Mutating a minibinder against a CYTH domain-containing protein

The target was a CYTH domain-containing protein from Alphaproteobacteria.

Target sequence: MIGRLFGRTPKVPVEIERKFLLVSRPLVKPVRRHKIRQGYIAREGGNVVRIRQWDDRYILSVKTPTKGAGRYEIETDIEAAAAEVLFAACAQAPIEKTREIYPLGDHIWEVDIFTGANQGLIIAEVELKSAQEEVILPDWIGPEVTDFQKFYNATLSVNPFRNWGVSYADLVDRLSD

Starting binder sequence: MRRFDFDDDDFDDLLDEFRDFEDTNDALVEILLKLKHQKGSKKFQKAFNLLMKVLIEAKKNGYPVTVRYVR

In silico complex, binder last:
Amino acid sequence: MIGRLFGRTPKVPVEIERKFLLVSRPLVKPVRRHKIRQGYIAREGGNVVRIRQWDDRYILSVKTPTKGAGRYEIETDIEAAAAEVLFAACAQAPIEKTREIYPLGDHIWEVDIFTGANQGLIIAEVELKSAQEEVILPDWIGPEVTDFQKFYNATLSVNPFRNWGVSYADLVDRLSD
Amino acid sequence: MRRFDFDDDDFDDLLDEFRDFEDTNDALVEILLKLKHQKGSKKFQKAFNLLMKVLIEAKKNGYPVTVRYVR
Repeated sequence: MIGRLFGRTPKVPVEIERKFLLVSRPLVKPVRRHKIRQGYIAREGGNVVRIRQWDDRYILSVKTPTKGAGRYEIETDIEAAAAEVLFAACAQAPIEKTREIYPLGDHIWEVDIFTGANQGLIIAEVELKSAQEEVILPDWIGPEVTDFQKFYNATLSVNPFRNWGVSYADLVDRLSD
Repeated sequence: MRRFDFDDDDFDDLLDEFRDFEDTNDALVEILLKLKHQKGSKKFQKAFNLLMKVLIEAKKNGYPVTVRYVR
């Protein structure tokens, strides 16, 4: 038998992300923009069942409980009609954001500009090949929030930015100390 | 949406289809088995049943199902 997961490092692709707030907006234009709507159907036992609209694509995902430094994620595209059934099953209003893509050197930066209940929140992400990879931070990047759970989409779905009682500028200023 | 009654036969059929695909299917099957065997609330069980119905439909429509480890 091959491909066992019990107590061993899995033979699947590994994705590593770092997350940041912004001190200013990028001066260059993004190469692409994507409209994102995201809903959470279930959150229990560390498992998350999520439906995401990405422009005209609809993506179902399941994230498992964290094991070690990460978690498994199952993904598939689904038909729009199935996705709307899933969105209707969500207990909370979907997260809404525009994702802007900025290729800079050997890295691609994704800047999420939130709308709706999270209006005013902006989060930049960069995907790395390894945890030790060096990345040159653009001048518009502010404090890193990679491990702050309050900024996770699943957490934002139940405690959106409008409920935090702080402006984005104040948030960035406080976390830069 | 077309009726997909999720039962043990439907789940076994899904697992068999995933086992016929390349290397990532062992991880997928293991994760789905763990989710099926997890004791959860009635809300989670309903969400899992809906998830399985949608996964079966996606597979029948030729959509790939992927697994990755996210840090």

Every structure and every change in binding described here was predicted by computer rather than measured.

Variant 1. The first variant combined G40K, in a binder loop that only brushed the target's E44, with V70I, in the binder's strand, where valine made a backbone hydrogen bond with the target's R71. Introducing the pair kept predicted affinity about where it was. K40 still only brushed E44, while I70 retained the backbone bond and added contact with the target's E73. Neither mutation was kept.

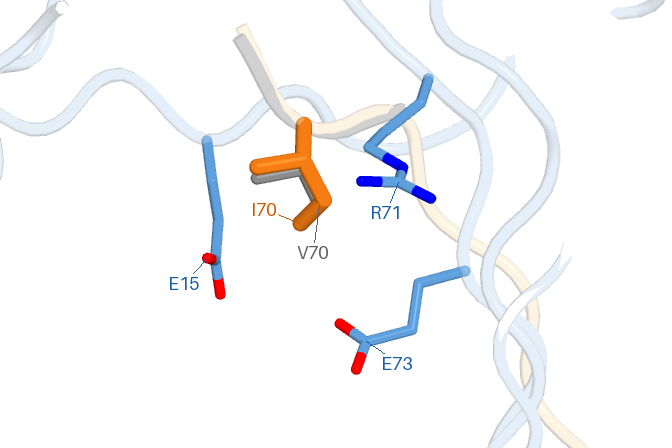
V70I beside target E15, R71 and E73, with the old side chain in gray, the new one in orange and target residues in blue. In every panel, a dashed line is a polar contact in that particular model; the text goes by what most predictions agree on, which may be fewer bonds.

Variant 2. Next came V70I alone, at the same strand position opposite the target's R71. It seemed to leave predicted affinity intact. Isoleucine again reached the target's E73, but an extra methyl group beside a charged residue apparently offered little. The starting design remained the parent sequence.

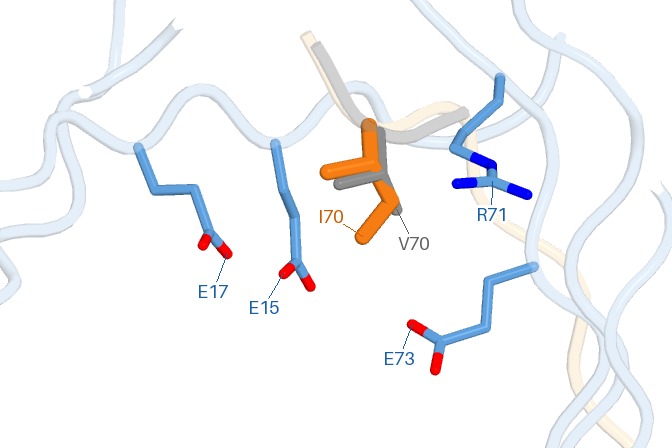
V70I with target E15, E17, R71 and E73.

Variant 3. E30P changed a residue in the binder's second helix that grazed the target's F6, and V65P changed a loop residue resting against the target's T76. In the prediction, this variant probably bound less strongly, and it was dropped. It yielded no reliable pose in which to read new contacts. Proline lacks a backbone NH and restricts the chain, so it may have disturbed the helix, the approach to the strand, or both.

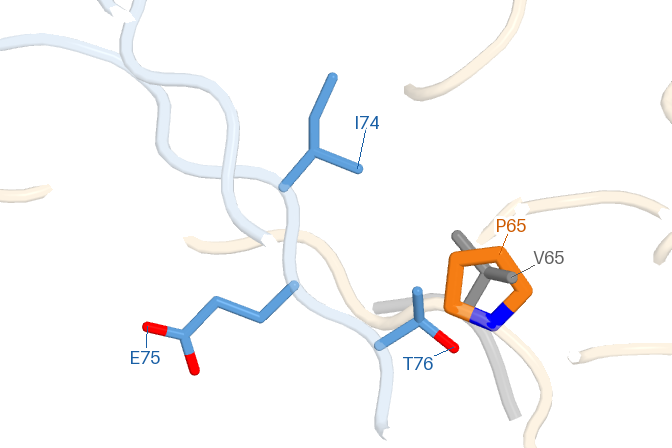
V65P with target I74, E75 and T76.

Variant 4. D26Q altered a second-helix residue with no lasting target contact. Y69I replaced a strand tyrosine that touched the target's V14, G70, R71 and Y72 and hydrogen-bonded to the backbone of K67 and G70. When both were introduced into the parent sequence, modelled binding held steady. Q26 grazed the target's P10. I69 lay against target V12, V14, T66 and Y72 and preserved the main-chain bonds to P13 and E15, suggesting that strand pairing mattered more than the tyrosine ring. Neither mutation was carried forward.

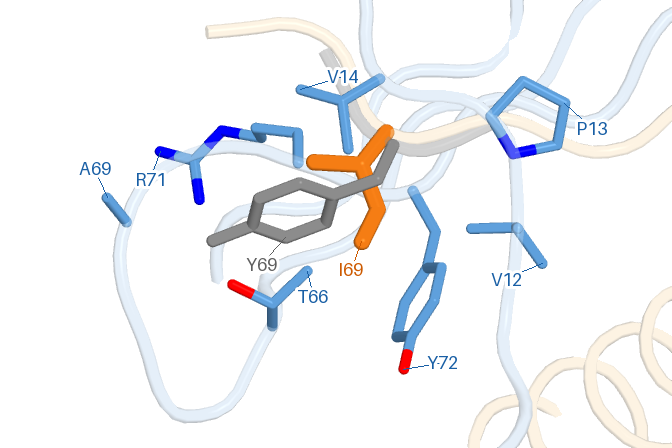
Y69I among target V12, P13, V14, T66, R71 and Y72.

Variant 5. G40K, next to the target's E44, was now paired with L51A in the third helix, where leucine touched the target's L60 and V62. This binder was expected to bind far more avidly than the parent sequence. A51 touched only L60, and K40 again just skimmed E44. Elsewhere, binder F44 gained target R43 and V49, and binder L35 shifted from target N47 to T64. Since G40K had shown no benefit in variant 1, L51A was the likelier cause, perhaps by letting the helix settle differently against the target's sheet. Both mutations entered the parent sequence.

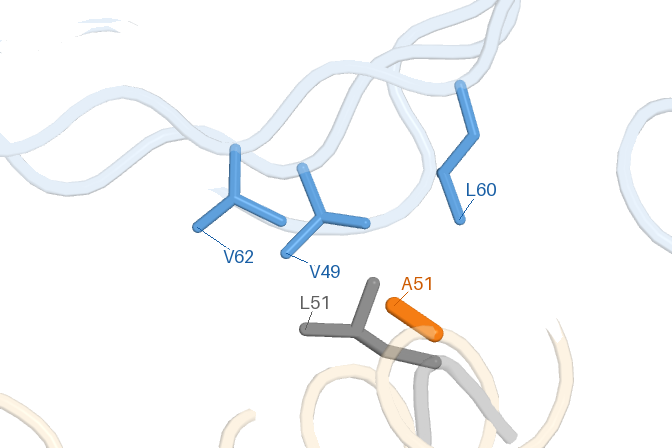
L51A with target V49, L60 and V62.

Variant 6. I31F enlarged a second-helix residue lying against the target's Y72 and I74, and A58Y enlarged a third-helix residue against the target's T76. All told, the variant was predicted to bind much more weakly, and it was discarded. No trustworthy pose emerged. Either aromatic ring could have crowded a place where the helices already met the target closely.

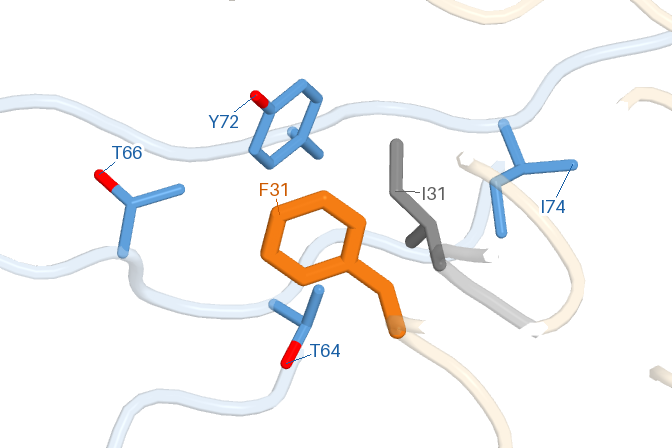
I31F with target T64, T66, Y72 and I74.

Variant 7. H37I replaced a second-helix histidine that had no consistent target contact, and V67A trimmed a strand valine touching the target's V12 and I74. Introducing them raised the binder's predicted affinity. I37 made no consistent contact either, and A67 only skimmed its target neighbors, but binder I31 and K34 now reached the target's P10. The smaller side chain may have allowed that target loop to approach, though the two mutations were not tested separately. Both were kept.

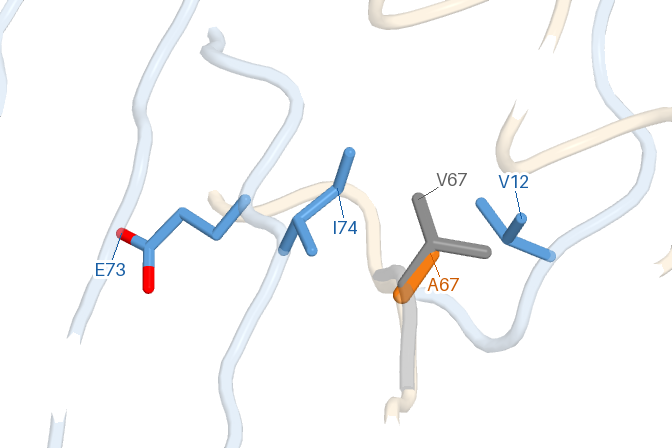
V67A with target V12, E73 and I74.

Variant 8. R19E reversed a charge in the binder's first helix, which had no stable target contact at that position. K40S shortened the loop lysine, by now resting against the target's E44. The pair seemed to diminish predicted affinity sharply and was dropped. E19 made no contact, S40 hardly reached E44, and binder F48 and V65 lost target V62 and T76, respectively. Both mutations made the binder more negative, which may have suited the acidic parts of the site poorly, but the contacts did not explain so large a fall.

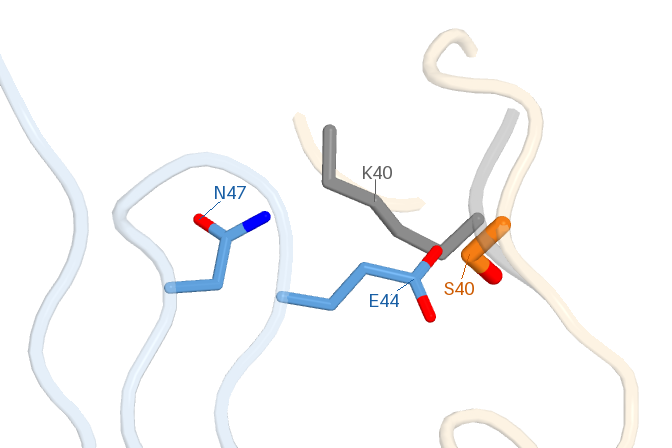
K40S with target E44 and N47.

Variant 9. K39V changed a loop lysine that had no regular contact with the target. By the prediction, this variant probably bound more strongly. V39 rested against the target's N47, and the neighboring residues adjusted: binder Q38 hydrogen-bonded to target T64, K40 traded side-chain contact with target E44 for a backbone bond, and F44 gained target V48. A compact, branched side chain may have seated the loop better than a flexible lysine. This lone mutation joined the parent sequence.

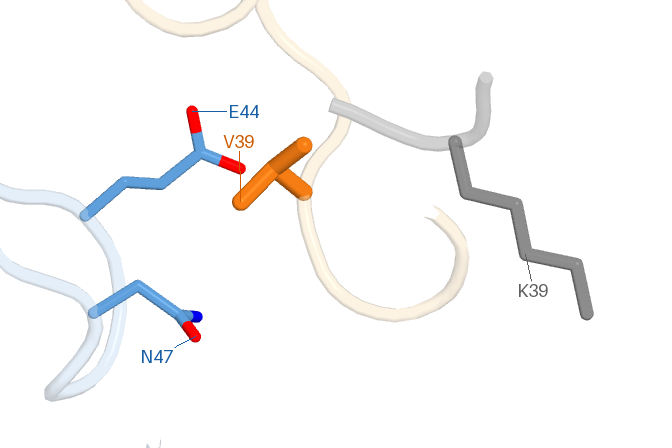
K39V with target E44 and N47, the old binder laid onto the new pose.

Variant 10. A51I enlarged the alanine facing the target's V49 and L60. R68Y replaced a strand arginine that formed salt bridges with the target's E15, E73 and E75. When these entered the parent sequence, computed binding declined steeply. I51 touched only V49. Y68 hydrogen-bonded to E73, but a neutral side chain could not replace the salt bridges. Their loss was a plausible cause, although the branched isoleucine may also have fitted badly. Neither mutation was retained.

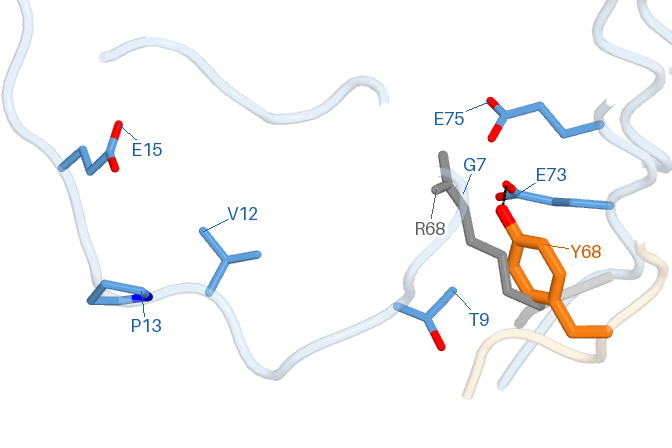
R68Y with target E15, E73, E75 and nearby residues.

Variant 11. L35N changed a second-helix leucine touching the target's N47 and T64, while A51F put a ring opposite the target's V49 and L60. This binder was expected to bind about as avidly as the parent sequence, which stayed unchanged. N35 hydrogen-bonded to both of its polar partners. F51 spread across target L60, S61, V62 and I74, while binder L50 and V54 lost target L86 and I78, respectively. Gains and losses may have cancelled. At least alongside N35, position 51 could accommodate a large residue.

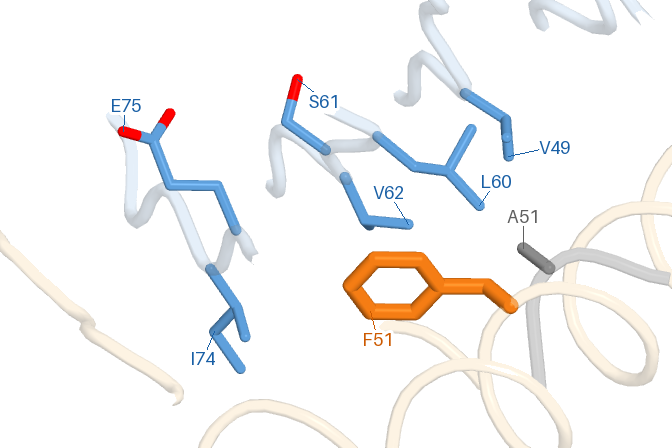
A51F with target V49, L60, S61, V62 and I74.

Variant 12. I37H and A67V restored two starting residues. In the parent sequence, I37 had come to touch the target's I2, while A67 skimmed target V12, P13, E73 and I74. All told, the variant was predicted to bind far more weakly and was set aside. H37 lost I2. V67 regained firm contact with V12 and I74, yet binder K34 lost target P10 and Y72, and binder A51 lost target V49. This supported the pairing from variant 7 without showing which half mattered more.

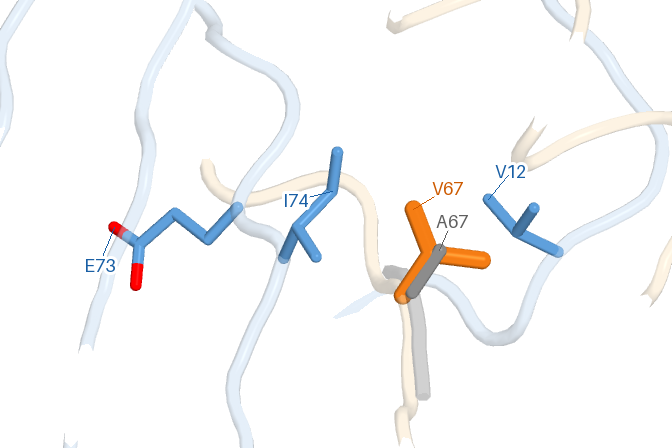
A67V with target V12, E73 and I74.

Variant 13. L28A shortened a second-helix leucine against the target's I74. Y69F removed the hydroxyl from the strand tyrosine, which hydrogen-bonded to the target's T66 and the backbone of G70. Introducing both kept predicted affinity roughly level. A28 scarcely reached I74, and F69 lost those two bonds while keeping its ring contacts and main-chain pairing. As in variant 4, the hydroxyl appeared dispensable. The parent sequence was retained.

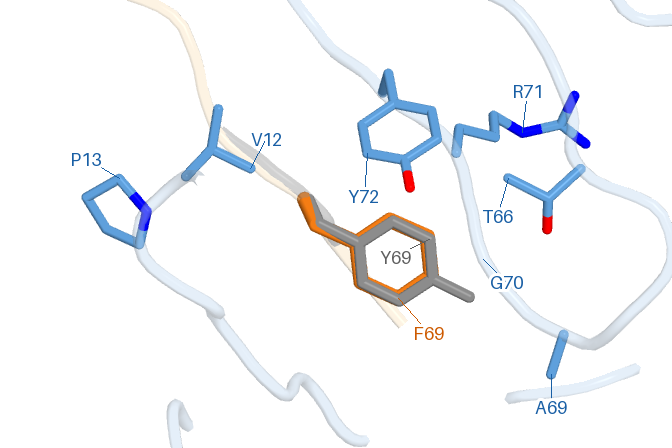
Y69F with target T66, G70, R71, Y72 and nearby residues.

Variant 14. A67M lengthened the strand alanine near the target's V12 and I74, and R68L removed the arginine bridging the target's E15, E73 and E75. Together they seemed to diminish predicted affinity, and they were dropped. M67 touched target Y72, L68 kept only its backbone bond to E73, and binder A27, I31 and K34 all lost target P10. Missing salt bridges, as in variant 10, and bulk at position 67, as in variant 12, were both plausible causes.

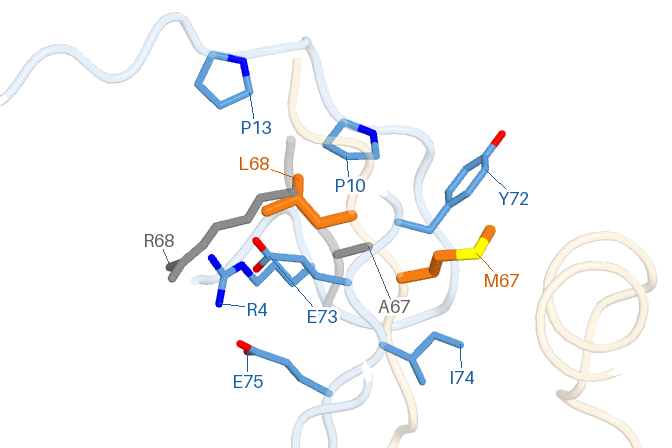
A67M and R68L with target P10, Y72, E73, I74 and E75.

Variant 15. F6R replaced a binder loop phenylalanine lying against the target's A89. In the prediction, this variant probably bound about as strongly as the parent sequence. R6 found no lasting partner, while binder F4 picked up the target's V85. The lost contact was perhaps peripheral, or offset by the new one. The mutation was not kept.

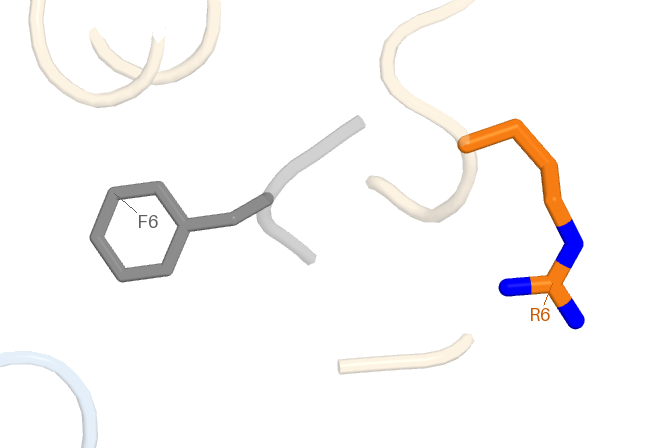
F6R, with the old binder laid onto the new pose and no target residue close enough to be drawn.

The best design overall was variant 9, carrying H37I, K39V, G40K, L51A and V67A. It was predicted to bind far better than the starting design, with a confidently modelled interface.

Final binder sequence: MRRFDFDDDDFDDLLDEFRDFEDTNDALVEILLKLKIQVKSKKFQKAFNLAMKVLIEAKKNGYPVTARYVR

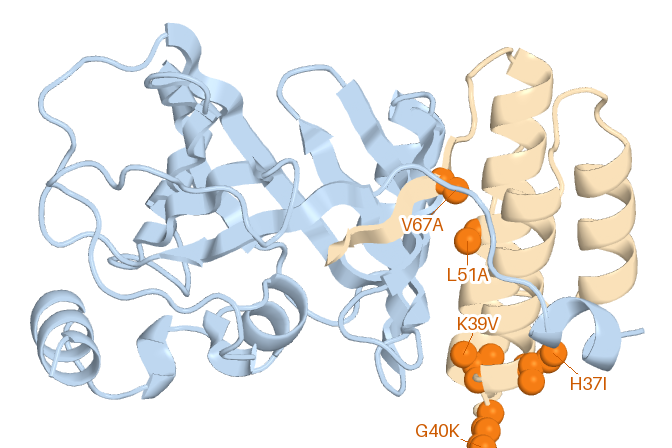
The final complex, with the target in pale blue, the binder in pale orange and side chains that differ from the start as orange spheres.

For this target, the predictions favored a binder strand, running from T66 to R71, that paired through its backbone with the target's P13 to E17 and R71 to E75 stretches. They favored arginine at binder position 68, facing target E15, E73 and E75, as both variants lacking it fared worse, though each had a second mutation. Position 69 accepted tyrosine, phenylalanine or isoleucine, and position 70 valine or isoleucine.

On the helices, the preferred design set aliphatic side chains against the target's nonpolar surface: binder I31 against Y72 and I74, and binder A51, V54 and L55 around L60. Alanine at 51 accompanied the largest predicted gain, although phenylalanine was tolerated with N35. Alanine at 67 was favored together with isoleucine at 37. Near the target's E44 and N47, the predictions favored valine at binder position 39, with K40, S41 and F44 completing that patch.

The combinations they disfavored included prolines at binder positions 30 and 65, aromatic rings at 31 and 58, and R19E with K40S. Extra contacts alone were a poor guide, since some of the most useful changes involved making a side chain smaller.